# Editing a nanobody against an Actinomycetes phosphopantetheine binding protein

A lone tyrosine is the only aromatic residue at the site considered here, a largely helical patch of aliphatic and acidic residues on a phosphopantetheine binding protein from Actinomycetes. The binder was a 120-residue nanobody. All structures and binding outcomes below were predicted computationally, and none was measured.

Target sequence: MDDMLVSGSAPASSQDDLRRWLTARVADYLECPAEGIDPLVPLGEYGLDSVVALAVAGEIEDHLNVTLDSTVLWDHPSIDALARYLHPTD

Starting nanobody: QVQLQESGGGLVQAGGSLRLSCAASGSSLRRYLSGWYRQAPGKQRELLASIISRRFTEYADSVKDRFTISRDNAKNTVYLQINSLKPEDTAVYYCNSDRITRFGLGPEYWGQGTQVTVSS

Here is the predicted structure of the unmutated complex.
């Protein structure tokens, strides 16, 4: 087995994994099923306010071990936009 | 449900420092807006500092030069470092946590409080 970063859980390994993870986090804050979340719809249309946006940004920072601008969810307002920004693929 | 327990208060001389702790159990604080309040005798409870995540914090103007809020997610604990203490800082200090939801904040949970007494 590899080191401790792999032993318990893995970070998102693909853009699709990140989309699923983000969908689950947003669904939790909305208290609704993940299946009801369209990754192309801007999160503001689901009623997420600025406090929730900052909380989601903090969870992303912890999950990916990165530092994000506090405006990240305004600049990339949907799950799909966030996933493309955070895990760009060629 | 989250249960909150404050500690770290006590008697300190003016100019001194204390670190207050708010240990949470029952739920992770990462989904909560946590804050520190204080209440002096005969006064209303006032908000001092709040934290959403390790980098998203806010402070009351009256304390922002002297107080620092932080959170340790592994210990599920929120801290308030209170420096350059003055007799006017004498109060009971309370930890609060508000669940962050799509409808705003709530439900809200409070600790029992910890007494800070600053002597001259």
């Amino acid at each position: 087995m590899d080191d401790m970063l792999v032993s318990g859980s893995a970070p998102a390994s693909s853009q699709d994994d990140l989309r699923r993870w983000l969908t689950a986090r947003v669904a939790d804050y909305l208290e609704c099923p993940a299946e009801g979340i369209d990754p192309l719809v801007p999160l503001g249309e689901y009623g997420l306010d600025s406090v929730v946006a900052l909380a989601v940004a903090g969870e992303i920072e912890d999950h990916l071990n990165v530092t994000l601008d506090s405006t990240v969810l305004w600049d990339h307002p949907s799950i799909d936009a966030l996933a493309r920004y955070l895990h760009p693929t060629d | 449900q989250v249960q909150l327990q404050e500690s770290g208060g006590g008697l300190v001389q003016a100019g001194g420092s204390l670190r207050l702790s708010c240990a949470a159990s029952g739920s992770s604080l990462r989904r909560y807006l946590s804050g520190w309040y204080r209440q002096a005798p005969g006064k209303q409870r006032e908000l001092l500092a709040s934290i959403i995540s390790r980098r998203f914090t806010e402070y009351a103007d009256s304390v922002k030069d002297r107080f620092t809020i932080s959170r340790d997610n592994a210990k599920n604990t929120v801290y308030l470092q209170i420096n350059s203490l003055k007799p006017e800082d004498t109060a009971v200090y309370y930890c609060n946590s508000d669940r962050i939801t799509r409808f705003g904040l709530g439900p809200e949970y409070w600790g029992q409080g910890t007494q800070v007494t600053v002597s001259s």

Residues are numbered sequentially along each chain, not by an antibody scheme. Each step made one edit to the parent, the best nanobody up to that point.

## Arg102→Ile

Arg102 lay in CDR3 of the starting nanobody, which could not be placed reliably on the target. Arg102→Ile was a large predicted improvement and became the parent. Ile102 packed against target Leu30 and Gly47, and its backbone hydrogen-bonded to that of target Tyr29. This nonpolar spot probably suited a branched hydrocarbon better than a long, charged side chain.

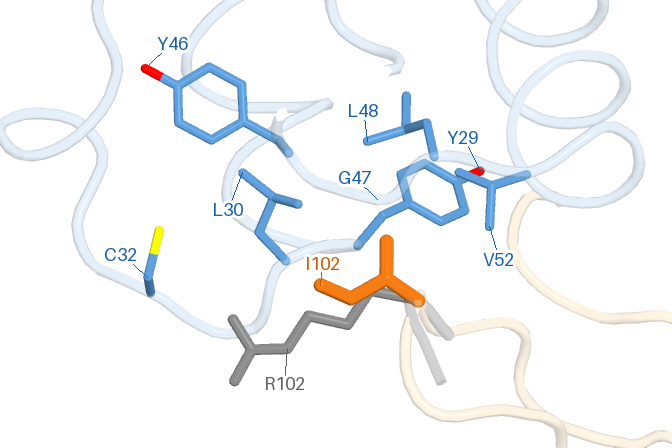
Arg102→Ile near target Tyr29, Leu30 and Gly47, with the old side chain gray, the new one orange and target residues blue. These views use one predicted model apiece and draw its polar contacts as dashes; some don't hold up in repeat predictions, and the text doesn't count them.

## Arg99→Asn

Arg99 in CDR3 formed a salt bridge with target Glu31. With Arg99→Asn in place, the nanobody was predicted to bind far more loosely, and the parent was kept. The variant had no dependable binding pose. Asparagine is short and neutral, so the lost charge pair may have helped anchor the loop.

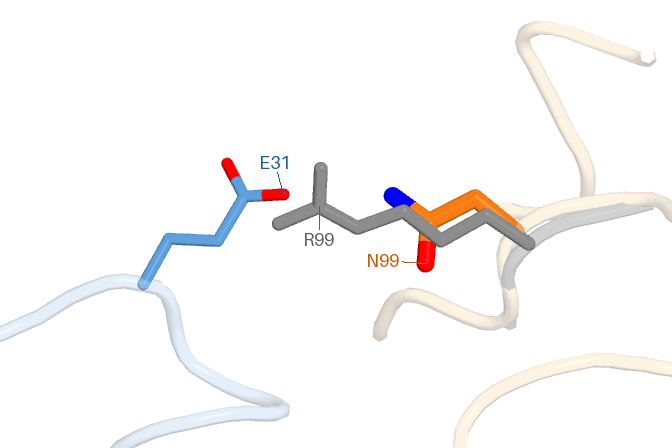
Arg99→Asn beside target Glu31.

## Ser53→Gly

Ser53 in CDR2 only grazed target Leu54 and Gly58. Ser53→Gly strengthened the predicted interaction and was carried forward. Gly53 itself just brushed target Gly58, but its neighbors shifted. Binder Arg54 traded a salt bridge with target Asp62 for a hydrogen bond to the Glu61 backbone, and binder Phe56 gained packing on target Ala57 and Glu61. Removing the side chain probably let the loop settle closer to the helix.

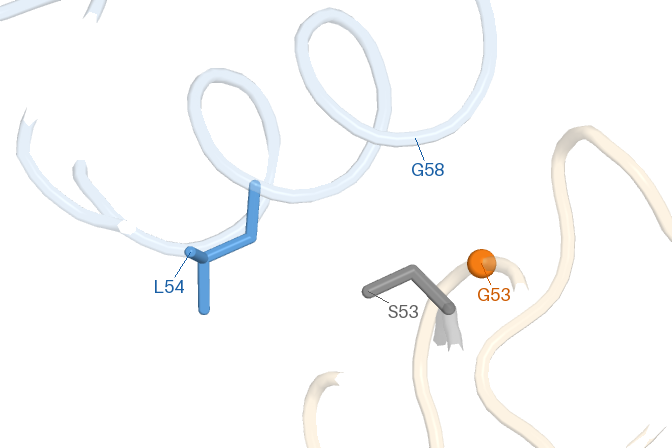
Ser53→Gly facing target Leu54 and Gly58.

## Arg55→Pro

Arg55 in CDR2 packed and formed a salt bridge with target Glu61, and hydrogen-bonded to the backbone of target Leu68. Relative to the parent, Arg55→Pro sharply reduced predicted binding and was dropped. No reliable pose remained. Proline cannot donate a hydrogen bond and restricts the backbone, either of which could have unsettled this turn.

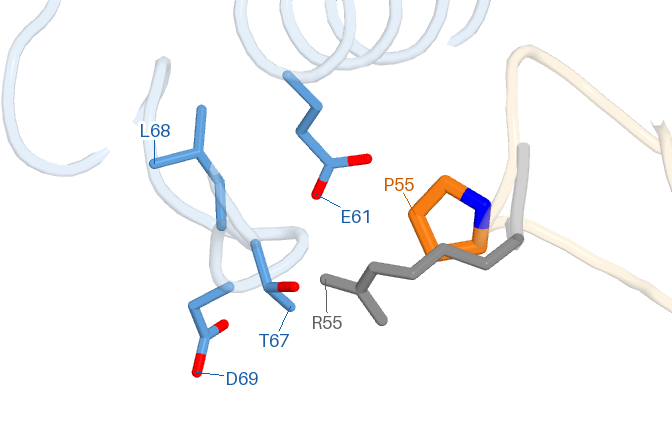
Arg55→Pro near target Glu61 and Leu68.

## Ile52→Tyr

Ile52 in CDR2 rested on target Leu54 and Ala55. With Ile52→Tyr, predicted binding fell far below the parent's, so isoleucine stayed. The variant could not be placed with confidence, possibly because the larger ring did not fit so close to the helix.

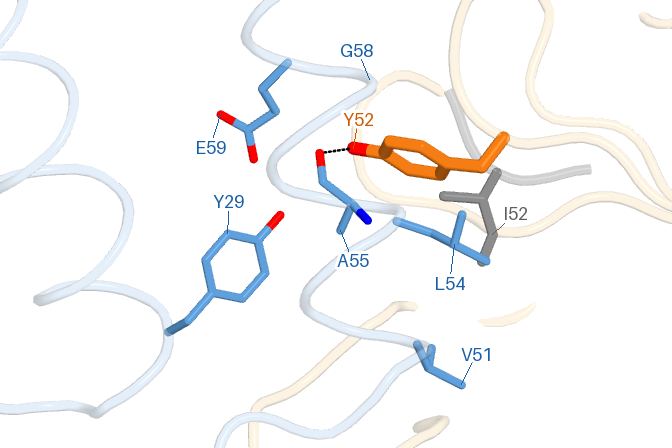
Ile52→Tyr near target Leu54 and Ala55.

## Arg54→Pro

Arg54 in CDR2 hydrogen-bonded to the backbone of target Glu61 and Val66 and packed on Glu61 and Asp62. Computationally, the Arg54→Pro nanobody bound less favorably than the parent and was set aside. Pro54 packed on target Gly58 and Asp62 without those hydrogen bonds, the likely cost. Elsewhere, binder Arg31 gained a salt bridge with target Glu31, while binder Ile102 left target Val52.

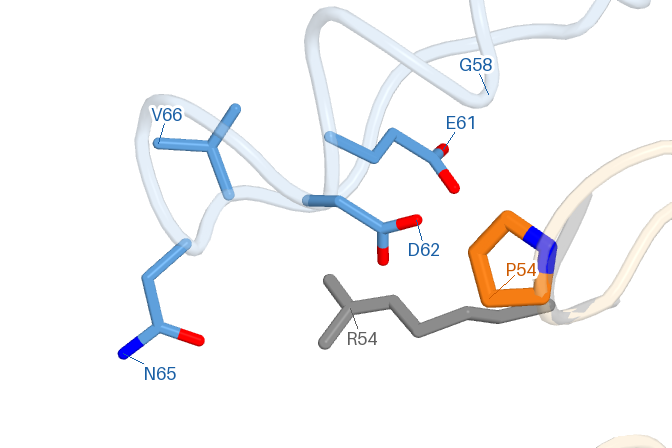
Arg54→Pro among target Gly58, Glu61, Asp62 and Val66.

## Ile100→Ala

Ile100 in CDR3 packed against target Tyr29, Val51, Val52 and Ala55. Ile100→Ala was a large predicted regression and was not kept. Ala100 reached only target Val52, which binder Ile102 no longer touched, although binder Ile52 picked up target Val51. A methyl group was probably too small to cover this hydrophobic patch.

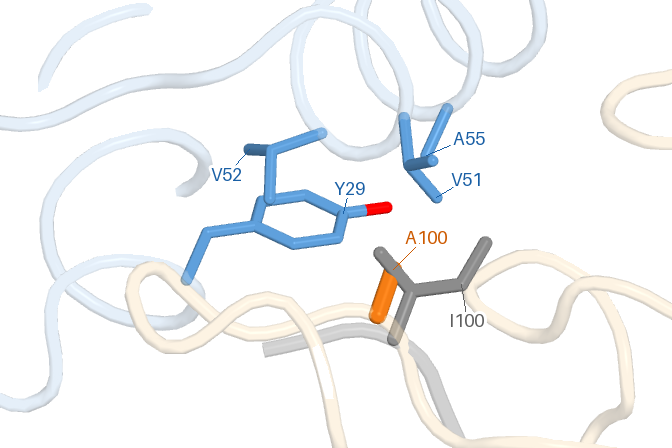
Ile100→Ala facing target Tyr29, Val51, Val52 and Ala55.

## Gly53→Ala

Gly53 in CDR2 made only glancing contact with target Gly58. Once Gly53→Ala was introduced, the nanobody was expected to bind more loosely, and glycine was retained. Ala53 packed on target Gly58, but binder Arg54 reverted from the target's Glu61 backbone to its Asp62 salt bridge. Binder Arg55 and Phe56 also stopped packing on target Glu61. Like serine, alanine appeared to hold the loop away from the helix.

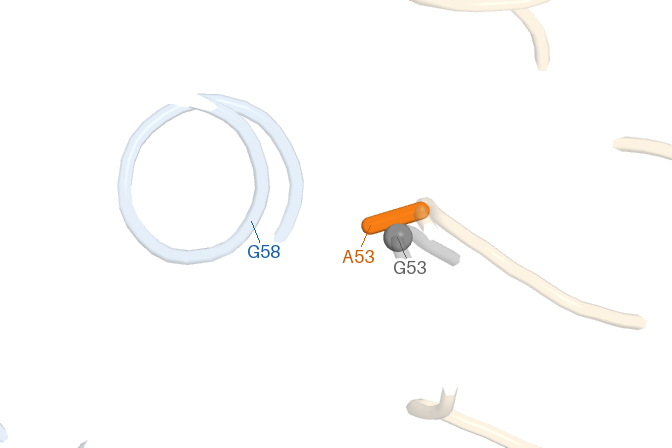
Gly53→Ala opposite target Gly58.

## Phe103→Leu

Phe103 in CDR3 lay against target Glu31. Phe103→Leu left the predicted interaction about the same, and the parent stood. Leu103 had no persistent target contact, and binder Ile102 lost target Val52, suggesting that neither contact contributed much.

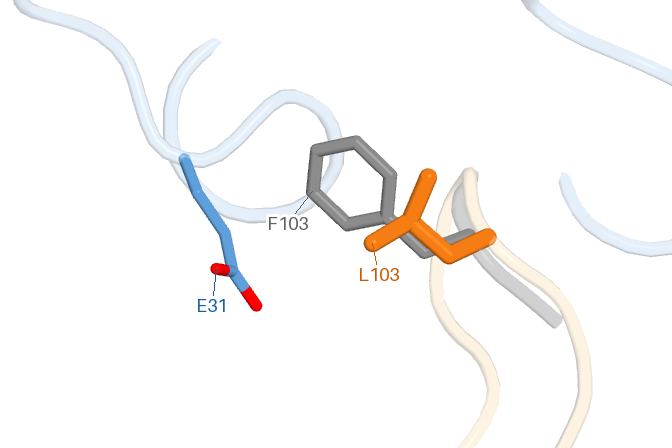
Phe103→Leu beside target Glu31.

## Phe56→Leu

Phe56 in CDR2 spread over target Leu54, Ala57, Glu61 and Ser70. Phe56→Leu greatly reduced predicted binding and was discarded. Leu56 kept only target Leu54. Binder Ile52 lost its packing on that leucine, and binder Arg54 and Arg55 lost, respectively, a backbone hydrogen bond and packing at target Glu61. Binder Arg31 gained a salt bridge with target Glu31. The flat ring may have helped seat the whole of CDR2.

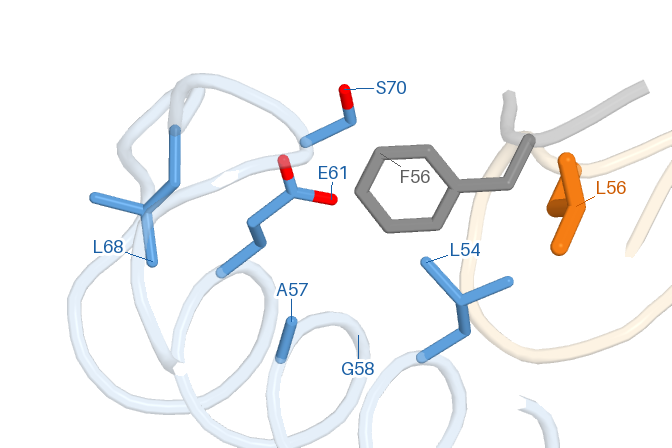
Phe56→Leu among target Leu54, Ala57, Glu61 and Ser70.

## Arg31→Trp

Arg31 in CDR1 packed on target Asp28 and Tyr29 and formed a salt bridge with Asp28. For Arg31→Trp, predicted binding was far down against the parent, which was kept. Trp31 still packed on both residues and also reached target Glu59, but had no salt bridge. The lost charge or the bulky, rigid ring could have been responsible, and this step did not separate them.

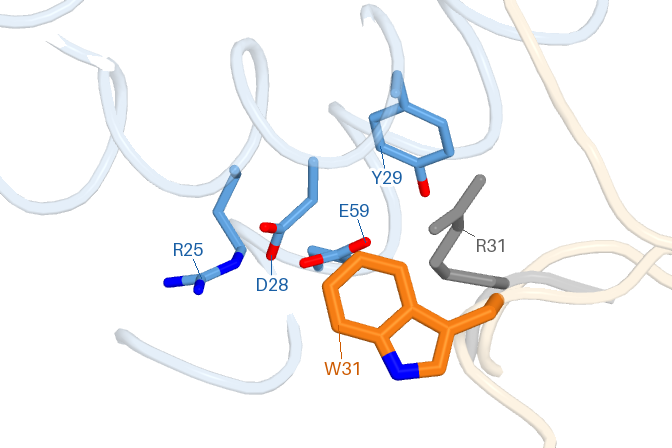
Arg31→Trp near target Asp28, Tyr29 and Glu59.

## Arg54→Tyr

Binder Arg54 reached the backbone of target Glu61 and Val66 while packing on Glu61 and Asp62. In the model, Arg54→Tyr bound unfavorably compared with the parent and was not adopted. Tyr54 packed and hydrogen-bonded with target Asp62, and binder Phe56 slipped off target Glu61. As with proline, the backbone hydrogen bonds were gone, suggesting that arginine's reach and donor groups mattered.

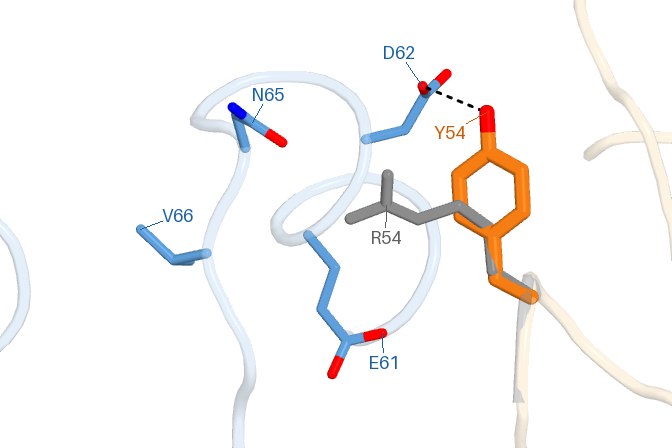
Arg54→Tyr near target Glu61, Asp62 and Val66.

## Arg55→Trp

Binder Arg55 paired with target Glu61 and hydrogen-bonded to the target's Leu68 backbone. Arg55→Trp was a steep predicted regression, leaving the parent in place. Trp55 packed broadly on target Leu54, Ala57, Gly58, Glu61 and Ser70, much of it the surface used by binder Phe56, which lost target Leu54. Binder Arg54 exchanged its backbone bonds to target Glu61 and Val66 for a Glu61 salt bridge and a bond to the Leu68 backbone. Binder Arg30 came against target Asp62. The indole apparently forced a less favorable pose despite its wide contact.

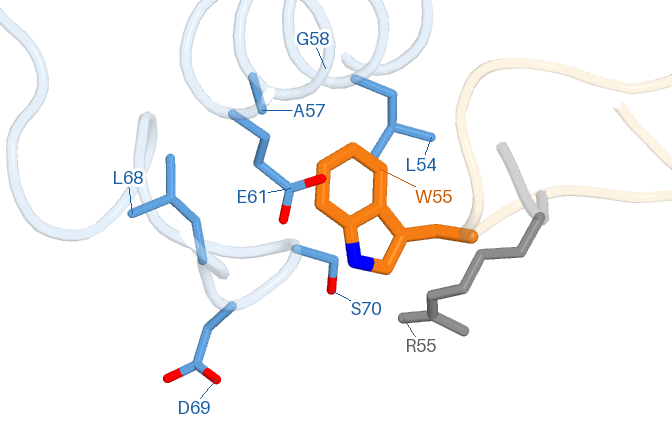
Arg55→Trp near target Leu54, Ala57, Gly58, Glu61 and Ser70, with the old binder superimposed on the new pose.

## Phe56→His

The ring of binder Phe56 covered target Leu54, Ala57, Glu61 and Ser70. With Phe56→His, the nanobody was predicted to bind much as before, and phenylalanine stayed. His56 packed only on target Leu54. Binder Thr101 gained target Glu31, while binder Arg55, Ile100 and Ile102 lost packing on target Glu61, Ala55 and Val52, respectively. Histidine's own contacts matched leucine's and so did not explain their different outcomes. A planar ring may have been what counted, since binder Ile52 and Arg54 kept their contacts this time.

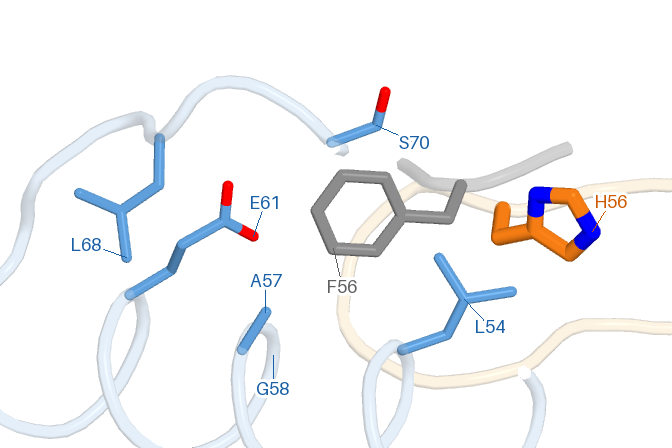
Phe56→His among target Leu54, Ala57, Glu61 and Ser70.

## Arg31→Phe

Binder Arg31 lay along target Tyr29 and paired with target Asp28. Arg31→Phe greatly weakened the predicted interaction and was dropped. Phe31 touched only target Tyr29, and binder Ile102 lost target Val52. Together with tryptophan, this suggested that aromatic rings fitted poorly here.

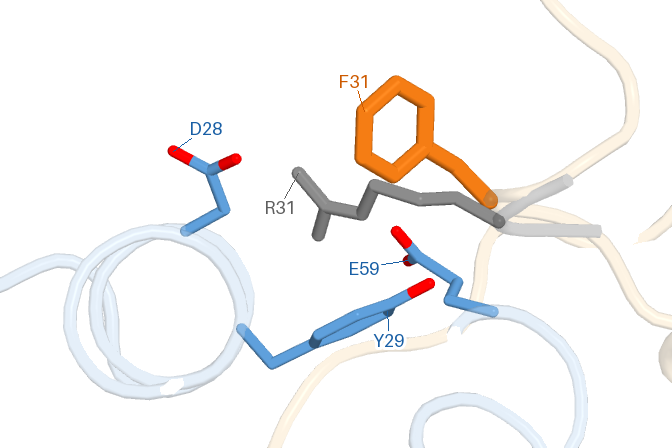
Arg31→Phe near target Asp28 and Tyr29.

## Leu105→Val

Leu105 in CDR3 made marginal contact with target Val51. Relative to the parent, Leu105→Val reduced predicted binding and was not retained. Val105 had no lasting target contact. So small a contact change hardly accounted for the result, and β-branching may instead have affected the loop's shape.

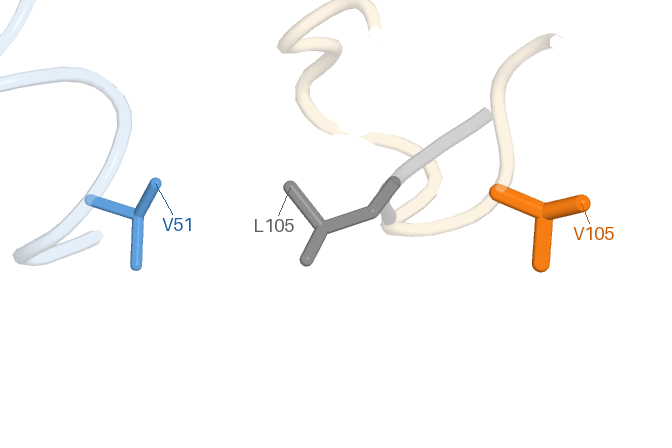
Leu105→Val near target Val51.

## Arg31→Leu

Binder Arg31 combined packing on target Asp28 and Tyr29 with its Asp28 salt bridge. With Arg31→Leu, predicted binding was roughly flat, and the parent was unchanged. Leu31 preserved the packing without the charge. Binder Arg30 gained a backbone hydrogen bond with target Tyr29, binder Arg99 bonded to the target's Asp28 backbone, and binder Thr101 packed on target Glu31. The salt bridge therefore seemed replaceable, making shape the likelier problem for the aromatic variants.

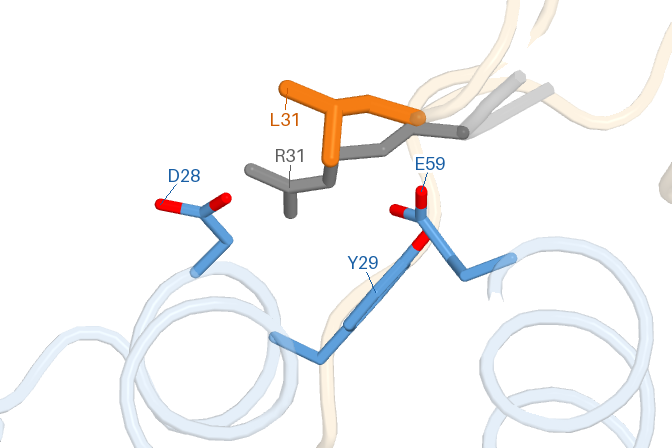
Arg31→Leu near target Asp28 and Tyr29.

## Ile100→Leu

Binder Ile100 covered the patch formed by target Tyr29, Val51, Val52 and Ala55. Computationally, Ile100→Leu bound far less favorably than the parent and was rejected. Leu100 held target Tyr29 and Val51 but missed Val52 and Ala55, while binder Arg31 gained a salt bridge with target Glu31. Because leucine and isoleucine are isomers, the patch appeared to select for branching as well as size.

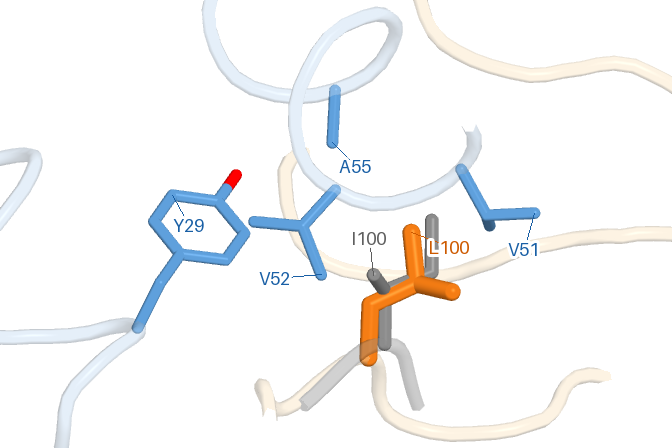
Ile100→Leu facing target Tyr29, Val51, Val52 and Ala55.

## Arg55→Ser

Binder Arg55 packed and paired with target Glu61 and reached the target's Leu68 backbone. Arg55→Ser was a predicted improvement and became the parent. Ser55 simply hydrogen-bonded to target Glu61, and binder Ile100 and Ile102 lost target Tyr29 and Val52, respectively. The contacts alone did not explain the gain. A small polar residue may have satisfied the glutamate without proline's constraint, tryptophan's bulk or the cost of ordering an arginine.

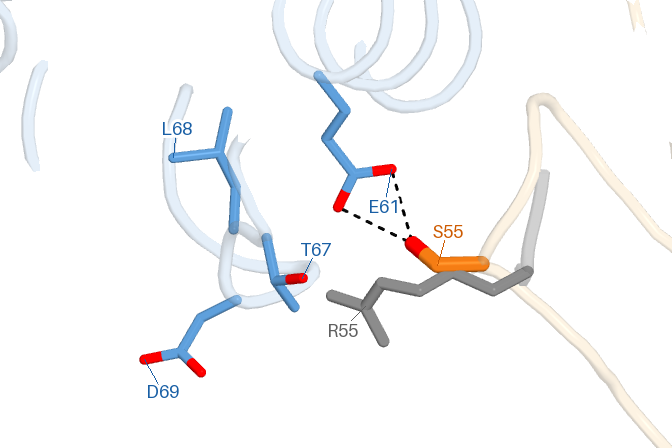
Arg55→Ser near target Glu61 and Leu68.

## The resulting nanobody

The best design overall carried Arg102→Ile/Ser53→Gly/Arg55→Ser. It was predicted to bind far better than the starting nanobody, with a confidently modelled interface.

Final nanobody: QVQLQESGGGLVQAGGSLRLSCAASGSSLRRYLSGWYRQAPGKQRELLASIIGRSFTEYADSVKDRFTISRDNAKNTVYLQINSLKPEDTAVYYCNSDRITIFGLGPEYWGQGTQVTVSS

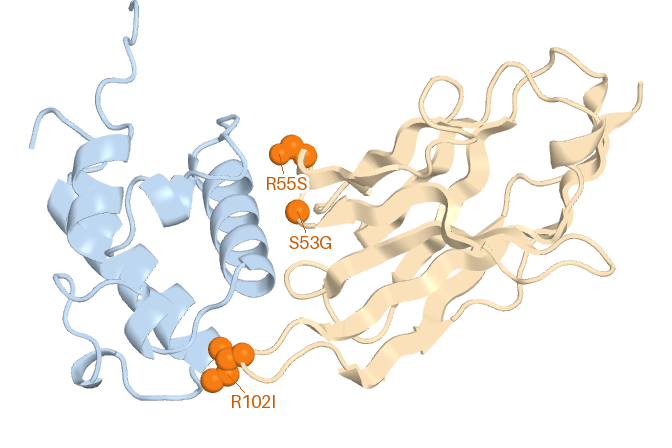
The final complex, with the target pale blue, the binder pale orange and the side chains that differ from the start as orange spheres.

## What the predictions favored

The predictions favored compact hydrophobic residues in CDR3: isoleucine at binder position 100 against target Val51, Val52 and Ala55, and at 102 against target Leu30. Alanine and leucine were poor substitutes at 100. Arginine was preferred to asparagine at binder position 99 and leucine to valine at 105, whereas 103 tolerated leucine.

In CDR2, they favored a close fit to the target helix running from Leu54 to Asp62. On the binder, this meant isoleucine at 52, glycine at 53, arginine at 54 to reach the target's Glu61 and Val66 backbone, serine at 55 to bond with target Glu61, and a flat ring, phenylalanine or histidine, at 56. They disfavored tyrosine at 52, even a small side chain at 53, proline or the aromatics tried at 54 and 55, and leucine at 56.

In CDR1, binder position 31 accepted arginine or leucine against target Asp28 and Tyr29, but neither aromatic residue tested. Binder Arg30, never edited, formed salt bridges with target Asp28 and Glu59 in the final model, though it also lay near the like-charged target Arg25. Across the site, side-chain shape appeared to matter more to predicted binding than added contact area or any one salt bridge in CDR1 or CDR2.